Researcher: The target is a DUF982 domain-containing protein from Aquamicrobium: MSTRTFDSPVFVKQSSGLIQEIACLEDALEFLYEWPGERRGPIHATALRACQKAFETDYPLAAARAAFVGFAKSSRILEDITTTMPWSQVNSSTAGSARGA

The starting binder is a nanobody, numbered sequentially along its chain: QVQLVESGGGSVQAGGSLRLSCAASGSVSSLNAVAWFRQAPGKGREGVAVIKYMNTLSDAVKGRFTISQDNAKNTLYLQMNSLKPEDTAMYYCAATSGKVPLRNVLRSDVYDYWGQGTQVTVSS

A model of the two together, with the target as the first chain:
């Protein structure tokens, strides 16, 4: 089984308004590869390199996660649970499996 | 429609090398992932190496095998070095035009197109 699971998932907001769960290195890599080319800048490049390095080597998974979070912040798509209503108060949330996981 | 034809299998002593080829024809521009799988007698089909966005190698073959492709020839390659008896299997080329998440690229059930296979036998 994969050893690539993050200690805690990262939640990002899609253009649709739906919340996407990034739970593992592979989720982060896929998100970064699918990010539009015209919106790629140095922070995207740094996140992609960090995630690739963690995938290919013993580079710390936590460091790759932190780089992805930095990308999500700079792209204004990061959903910080502390700045969002608690899951118990927002039963209609469309986020992935964040509840009870 | 995609057709896949493997070649390059054979018998080799442990420590040896082989290079497998997979010629693809048909609607190859629609493919989202291409892969090598293998099946040893009495075992399930297991992922060996995949190209989607990047190269993914199974833990069993990392450092010994290399996957590559030549888009001009529509050909997928598997370079197998430092072969072990455990590598003995029927090797299959596989591809899909469907969506396949990176976390699932080594799963056989996400691939639509399969070649007939080529046998690799590694003697000790």
């Amino acid at each position: 089984m994969s050893t690539r699971t993050f200690d805690s998932p990262v939640f990002v907001k899609q253009s649709s308004g739906l919340i996407q769960e990034i739970a593992c290195l592979e989720d982060a890599l896929e998100f970064l590869y699918e990010w539009p080319g015209e919106r790629r800048g140095p922070i995207h490049a740094t996140a992609l390199r960090a995630c690739q390095k963690a995938f290919e080597t013993d580079y710390p998974l936590a460091a790759a996660r932190a780089a992805f979070v930095g990308f999500a912040k700079s792209s204004r798509i990061l959903e910080d649970i502390t700045t969002t209503m608690p899951w118990s108060q927002v039963n209609s949330s469309t986020a992935g499996s964040a509840r009870g996981a | 429609q995609v057709q896949l034809v493997e070649s390059g299998g054979g018998s080799v002593q442990a420590g040896g090398s082989l290079r497998l080829s997979c010629a693809a024809s048909g609607s190859v521009s629609s493919l989202n992932a291409v892969a090598w799988f293998r099946q040893a007698p009495g075992k399930g089909r297991e992922g060996v190496a995949v190209i989607k966005y990047m190269n993914t190698l199974s833990d069993a073959v990392k450092g010994r095998f290399t996957i590559s492709q030549d888009n001009a020839k529509n050909t997928l390659y598997l370079q197998m070095n430092s072969l072990k008896p455990e590598d003995t299997a029927m090797y299959y080329c596989a591809a899909t035009s469907g969506k396949v998440p990176l976390r699932n690229v080594l799963r056989s059930d996400v691939y639509d197109y399969w070649g007939q296979g080529t046998q690799v036998t590694v003697s000790s």

Where do they meet?

Modeller: Mainly on the target's helical residues, where acidic Glu26, Asp27, Glu30 and Glu34 lie beside Leu29, Tyr33 and Phe55. The binder contributes Lys52, Tyr53 and Met54 from CDR2, and Leu102 and Arg103 from CDR3. Every structure and binding outcome here comes from computation rather than measurement.

Researcher: True or false: with T56M, L102K and R103K, predicted binding falls below the starting design's.

Modeller: True, far below. Originally, binder Leu102 packs against target Glu26, Leu29 and Glu30, Arg103 forms a salt bridge with Asp27, and Thr56 grazes Phe55. The variant has no reliable pose, so adding positive charge near this acidic surface seems insufficient by itself.

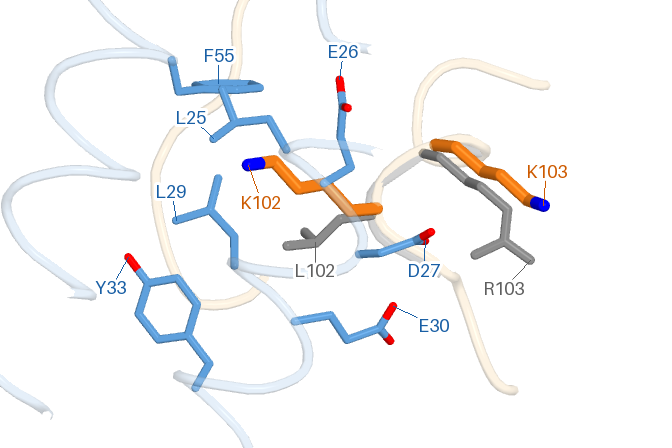
L102K and R103K overlaid on the earlier pose near Glu26, Asp27 and Glu30, with old side chains gray, new ones orange and target residues blue. Throughout, dashed lines are the polar contacts of just the one model drawn; the description keeps to bonds found in a majority of the models.

Researcher: What do Y53E, P101V and L102V do to predicted affinity?

Modeller: They reduce it sharply, leaving no dependable pose. Binder Tyr53 normally lies against target Tyr33 and hydrogen-bonds to Glu34, which glutamate would probably repel. The valines also replace a rigid proline and shorten the leucine in CDR3.

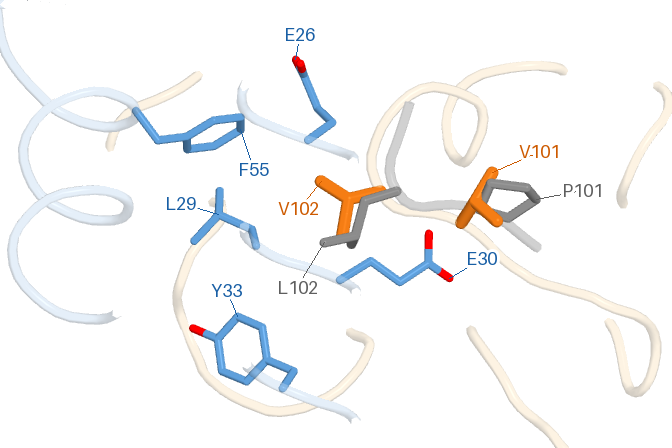
L102V and P101V overlaid on the earlier pose near target Glu26, Leu29 and Glu30.

Researcher: Do Y53L, V100I and R103W push predicted affinity up or down?

Modeller: Far down, with no settled placement. Binder Val100 only brushes target Glu30, so the likelier costs are Tyr53's hydrogen bond and Arg103's salt bridge, which leucine and tryptophan cannot reproduce.

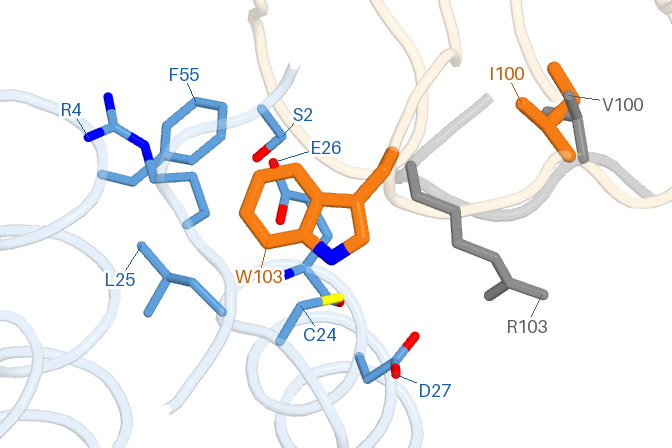
R103W and V100I overlaid on the earlier pose near target Cys24, Glu26 and Asp27.

Researcher: How does the P101R and L102N variant fare in the predictions?

Modeller: Much worse, and its pose is uncertain. Arginine could in principle reach target Glu30, which binder Pro101 hardly contacts, but small, polar asparagine is probably a poor substitute for Leu102's packing.

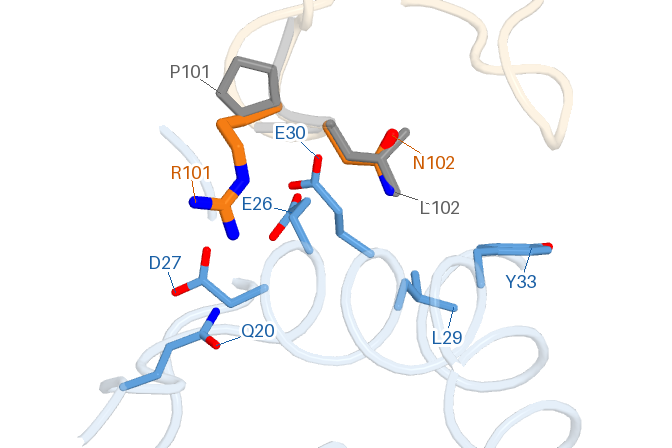
L102N and P101R overlaid on the earlier pose near target Glu26, Leu29 and Glu30.

Researcher: I need a binder at least as good as the starting one. Does G98D with P101K clear that bar?

Modeller: Yes, it is predicted to surpass it, and becomes the current lead. Binder Lys101 forms a salt bridge with target Glu30, while Lys52 gives up its own. Position 98 makes no lasting contact before or after. Lysine may be better placed in CDR3, though the edits share the credit.

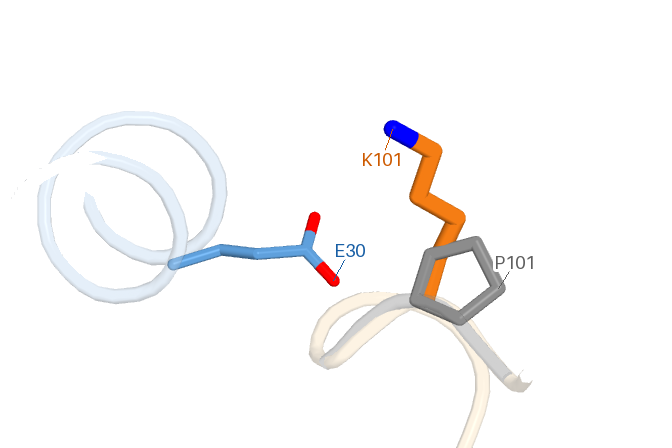
P101K beside target Glu30.

Researcher: Is predicted binding enhanced by Y53H, T56F and K99M?

Modeller: No, it is greatly diminished, with no trustworthy pose. In the current lead, binder Lys99 pairs with target Glu34 and Thr56 rests against Phe55. Methionine removes that charge, phenylalanine adds bulk, and histidine may lack the reach of Tyr53's hydroxyl.

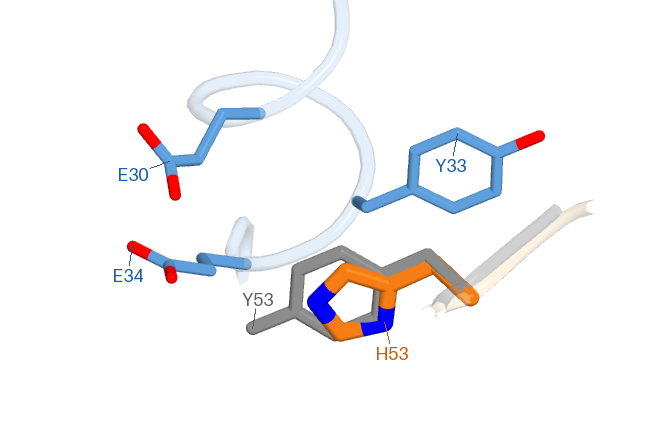
Y53H overlaid on the earlier pose near target Glu30, Tyr33 and Glu34.

Researcher: True or false: with K99H and L102R, predicted binding falls below the current lead's.

Modeller: True, by a wide margin, and no clear pose emerges. Mostly neutral histidine is a weak replacement for binder Lys99 opposite target Glu34. Arginine at 102 would bring charge against hydrophobic target Leu29, which may also be costly.

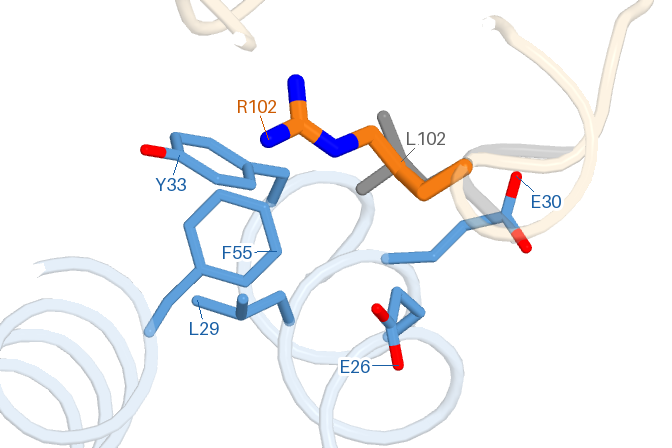
L102R overlaid on the earlier pose near target Glu26, Leu29 and Glu30.

Researcher: What do Y53F and L102S do to predicted affinity?

Modeller: They lower it steeply, and the placement becomes unreliable. Phenylalanine keeps binder Tyr53's ring but lacks the hydroxyl to bond with target Glu34, while serine sheds most of Leu102's packing surface. Either loss could be responsible.

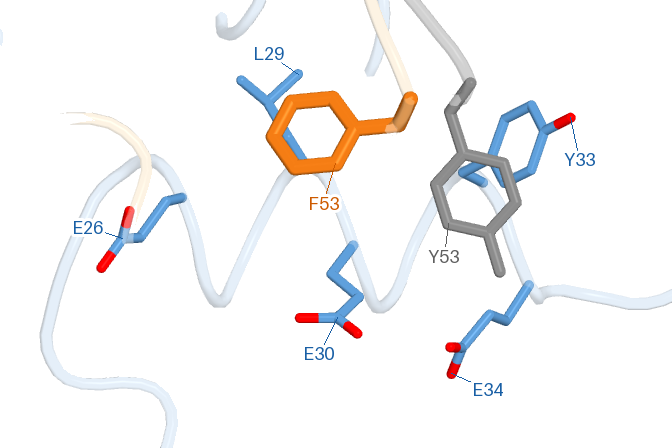
Y53F near target Glu30, Tyr33 and Glu34.

Researcher: Do Y53L and R103H move predicted affinity up or down?

Modeller: Well down, without a credible pose. Binder Leu102 is intact, so it evidently cannot hold the interface alone. Leucine at 53 offers target Tyr33 no aromatic partner, and histidine is shorter and less charged than the arginine facing Asp27.

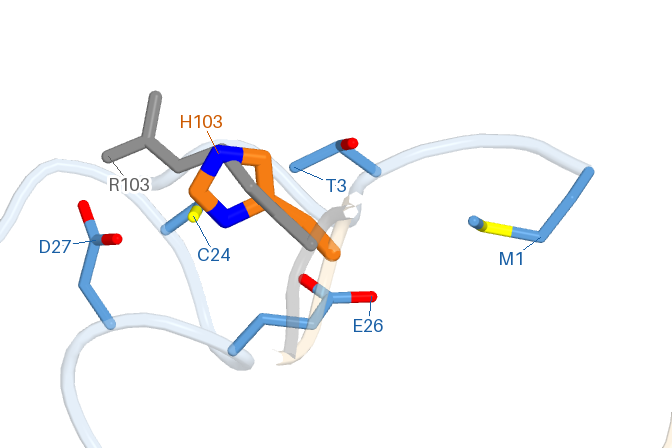
R103H overlaid on the earlier pose near target Cys24, Glu26 and Asp27.

Researcher: How is Y53K with L106F expected to compare with the current lead?

Modeller: It fares far worse, with no firm placement. Lysine might suit the target's glutamates, but it surrenders the flat ring that binder Tyr53 presents to Tyr33. Phenylalanine also enlarges CDR3's Leu106, which sits against target Met1.

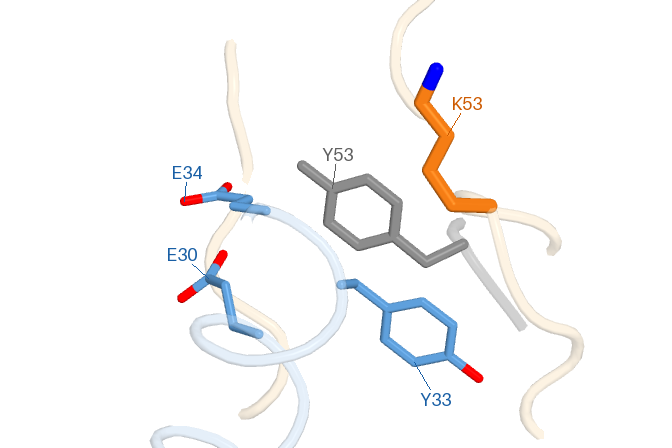
Y53K overlaid on the earlier pose near target Glu30, Tyr33 and Glu34.

Researcher: Does the K52Y, K101R and L106V variant at least match the current lead?

Modeller: No, it is predicted to fall far short, and the pose is unresolved. Binder Lys52 only skims target Glu30, arginine preserves the charge with which Lys101 engages it, and valine shortens the side chain facing Met1. These contacts don't readily explain so large a drop.

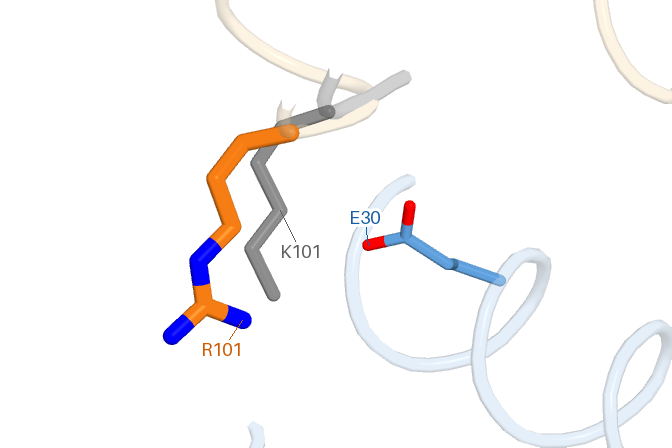
K101R overlaid on the earlier pose beside target Glu30.

Researcher: Do T56S, K99R and L106N enhance predicted binding?

Modeller: No, they diminish it greatly. Binder Ser56 still meets target Phe55, and Arg99 keeps the salt bridge to Glu34. However, Asn106 lets go of Met1, and Arg103 stops packing against Glu26. That suggests hydrophobic contact matters at this edge, though L106N isn't isolated.

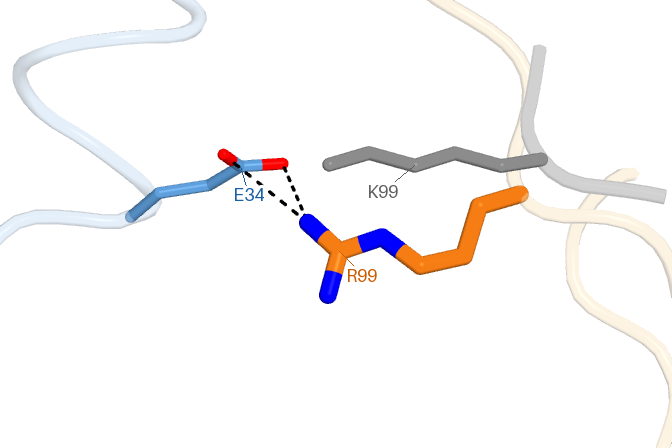
K99R beside target Glu34.

Researcher: True or false: with M54Q and K101S, the binder is predicted to bind less well than the current lead.

Modeller: True, plainly less well. Binder Gln54 gains a hydrogen bond to target Tyr33 and still contacts Phe55, but loses methionine's packing with Leu29. Ser101 merely grazes Glu30, so that salt bridge goes too. The new bond apparently cannot repay both losses.

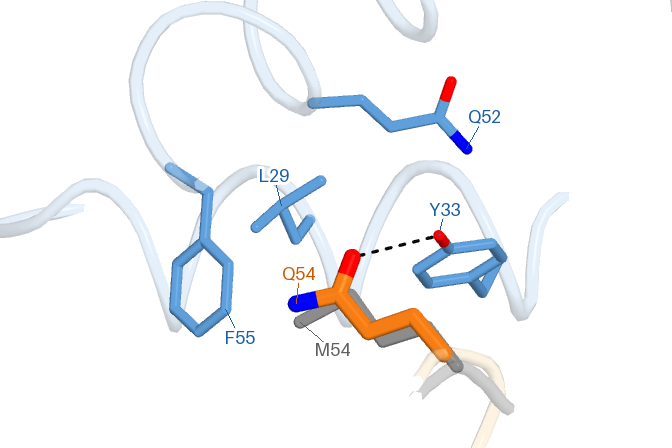
M54Q among target Leu29, Tyr33, Gln52 and Phe55.

Researcher: What happens to predicted affinity with Y53F, L102V and R103V?

Modeller: It drops heavily, leaving no convincing pose. The binder loses the hydroxyl facing target Glu34, some reach toward Leu29 and the charge facing Asp27, so no single cause stands out.

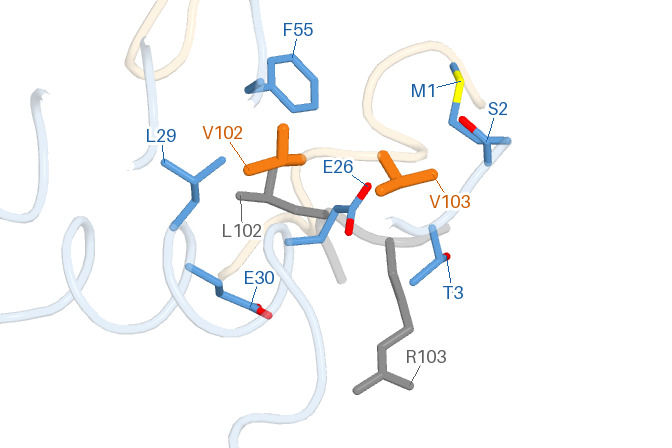
R103V and L102V near target Glu26, Leu29 and Glu30.

Researcher: Do Y53H, V100G and L102F send predicted affinity up or down?

Modeller: Steeply down, and the docking is uncertain. Histidine alters binder Tyr53's fit against target Tyr33 and Glu34, and glycine may loosen CDR3. Phenylalanine keeps position 102 hydrophobic, but might be too bulky between target Glu26 and Glu30.

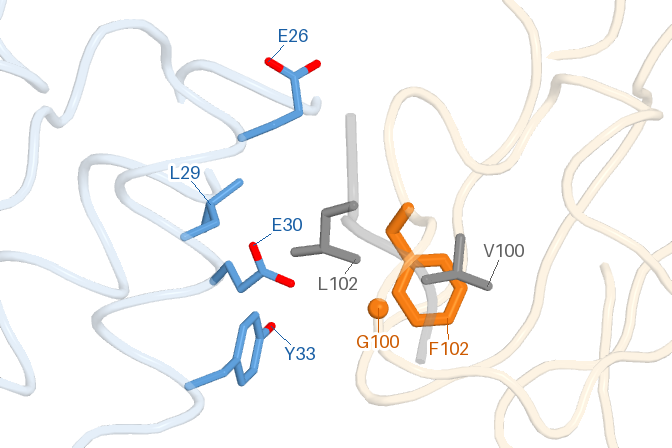
L102F and V100G overlaid on the earlier pose near target Glu26, Leu29 and Glu30.

Researcher: How does N55P with D98G fare against the current lead?

Modeller: It is predicted to fare worse. Binder Pro55 gains a faint contact with target Phe55, and position 98 still makes no steady contact. Binder Tyr53 now packs against Glu30, but Lys101 loses its salt bridge there. Either edit could act indirectly, through loop shape.

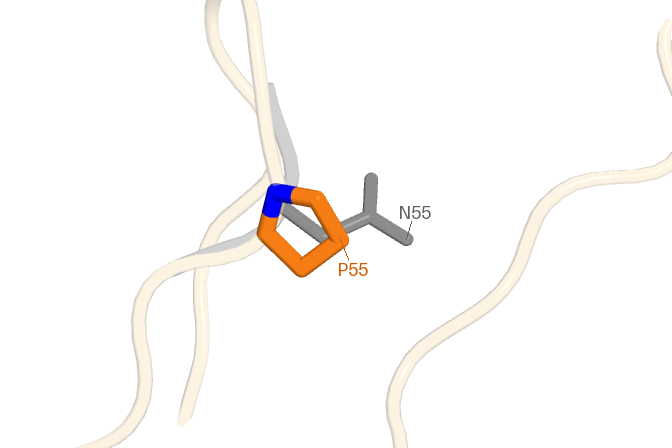
N55P, with no target residue near enough to draw.

Researcher: Does the V28T, A33V and T56I variant reach the current lead's level?

Modeller: Yes, it is predicted to exceed it, and takes over as the current lead. Neither CDR1 position contacts the target steadily, before or after. Binder Ile56 packs against target Phe55 as threonine did, offering more hydrophobic surface. Binder Tyr53 adds packing and a hydrogen bond with Glu30, and Arg103 reaches Cys24, while Lys99 loses Glu34 and Leu102 loses Leu29. The binder seems to resettle, and no edit can be credited alone.

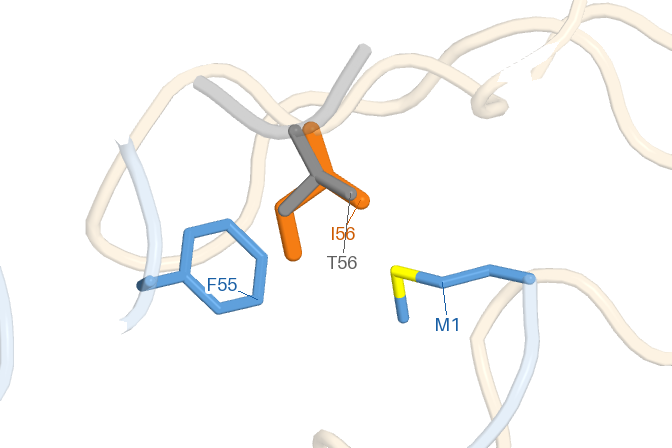
T56I near target Met1 and Phe55.

Researcher: Is predicted binding enhanced by M54F and R103L?

Modeller: No, it is essentially unaltered, so the current lead stays. Binder Phe54 keeps methionine's contacts and adds target Gln52. Leu103 still packs against Cys24 and Glu26 but cannot pair with Asp27, which binder Lys101 picks up. Gains and losses may cancel.

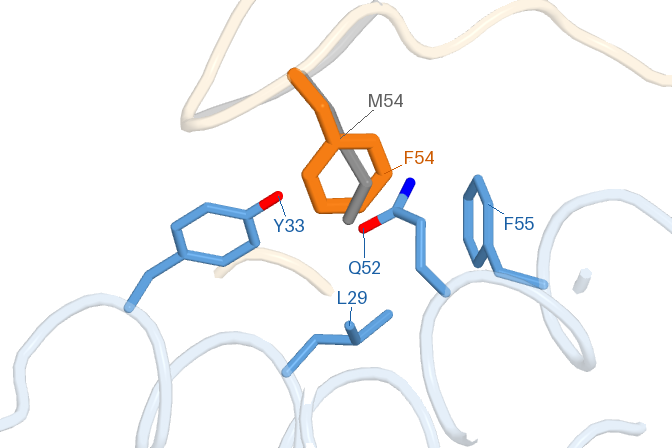
M54F among target Leu29, Tyr33, Gln52 and Phe55.

Researcher: Which design is best overall?

Modeller: The one carrying V28T, A33V, T56I, G98D and P101K: QVQLVESGGGSVQAGGSLRLSCAASGSTSSLNVVAWFRQAPGKGREGVAVIKYMNILSDAVKGRFTISQDNAKNTLYLQMNSLKPEDTAMYYCAATSDKVKLRNVLRSDVYDYWGQGTQVTVSS

It is predicted to bind far better than the start, with moderate confidence in the interface.

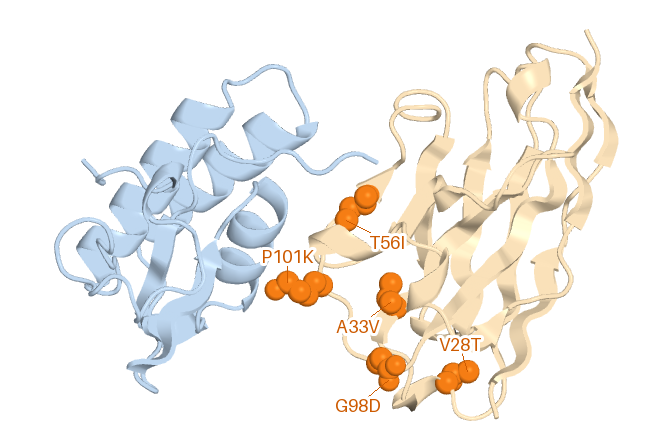
The final complex, with the target pale blue, the binder pale orange and changed side chains as orange spheres.

Researcher: What does this target want from a binder?

Modeller: The predictions favor tyrosine at binder position 53, its ring against target Tyr33 and its hydroxyl near Glu30 and Glu34. They also favor leucine at 102, which in the final model packs against Glu26 and Glu30 and makes a backbone hydrogen bond to Glu30. Every variant replacing either does far worse, though always alongside other edits.

Hydrophobic side chains suit the surrounding positions: methionine or possibly phenylalanine at 54 for target Leu29, Tyr33 and Phe55, isoleucine at 56 for Phe55, and leucine at 106 for Met1. Arginine at 103 serves Asp27, although leucine is tolerated together with M54F. Lys101 and Asp98 are worth keeping as a pair, even though Lys101's salt bridge is not among the final model's main contacts.

The predictions discourage trading the packing at 53, 54, 102 or 106 for polar or charged side chains simply because the site is acidic. Charge needs the right partner, and the binder's framework Lys62 still lies near the target's like-charged Arg4, an untested possible weakness.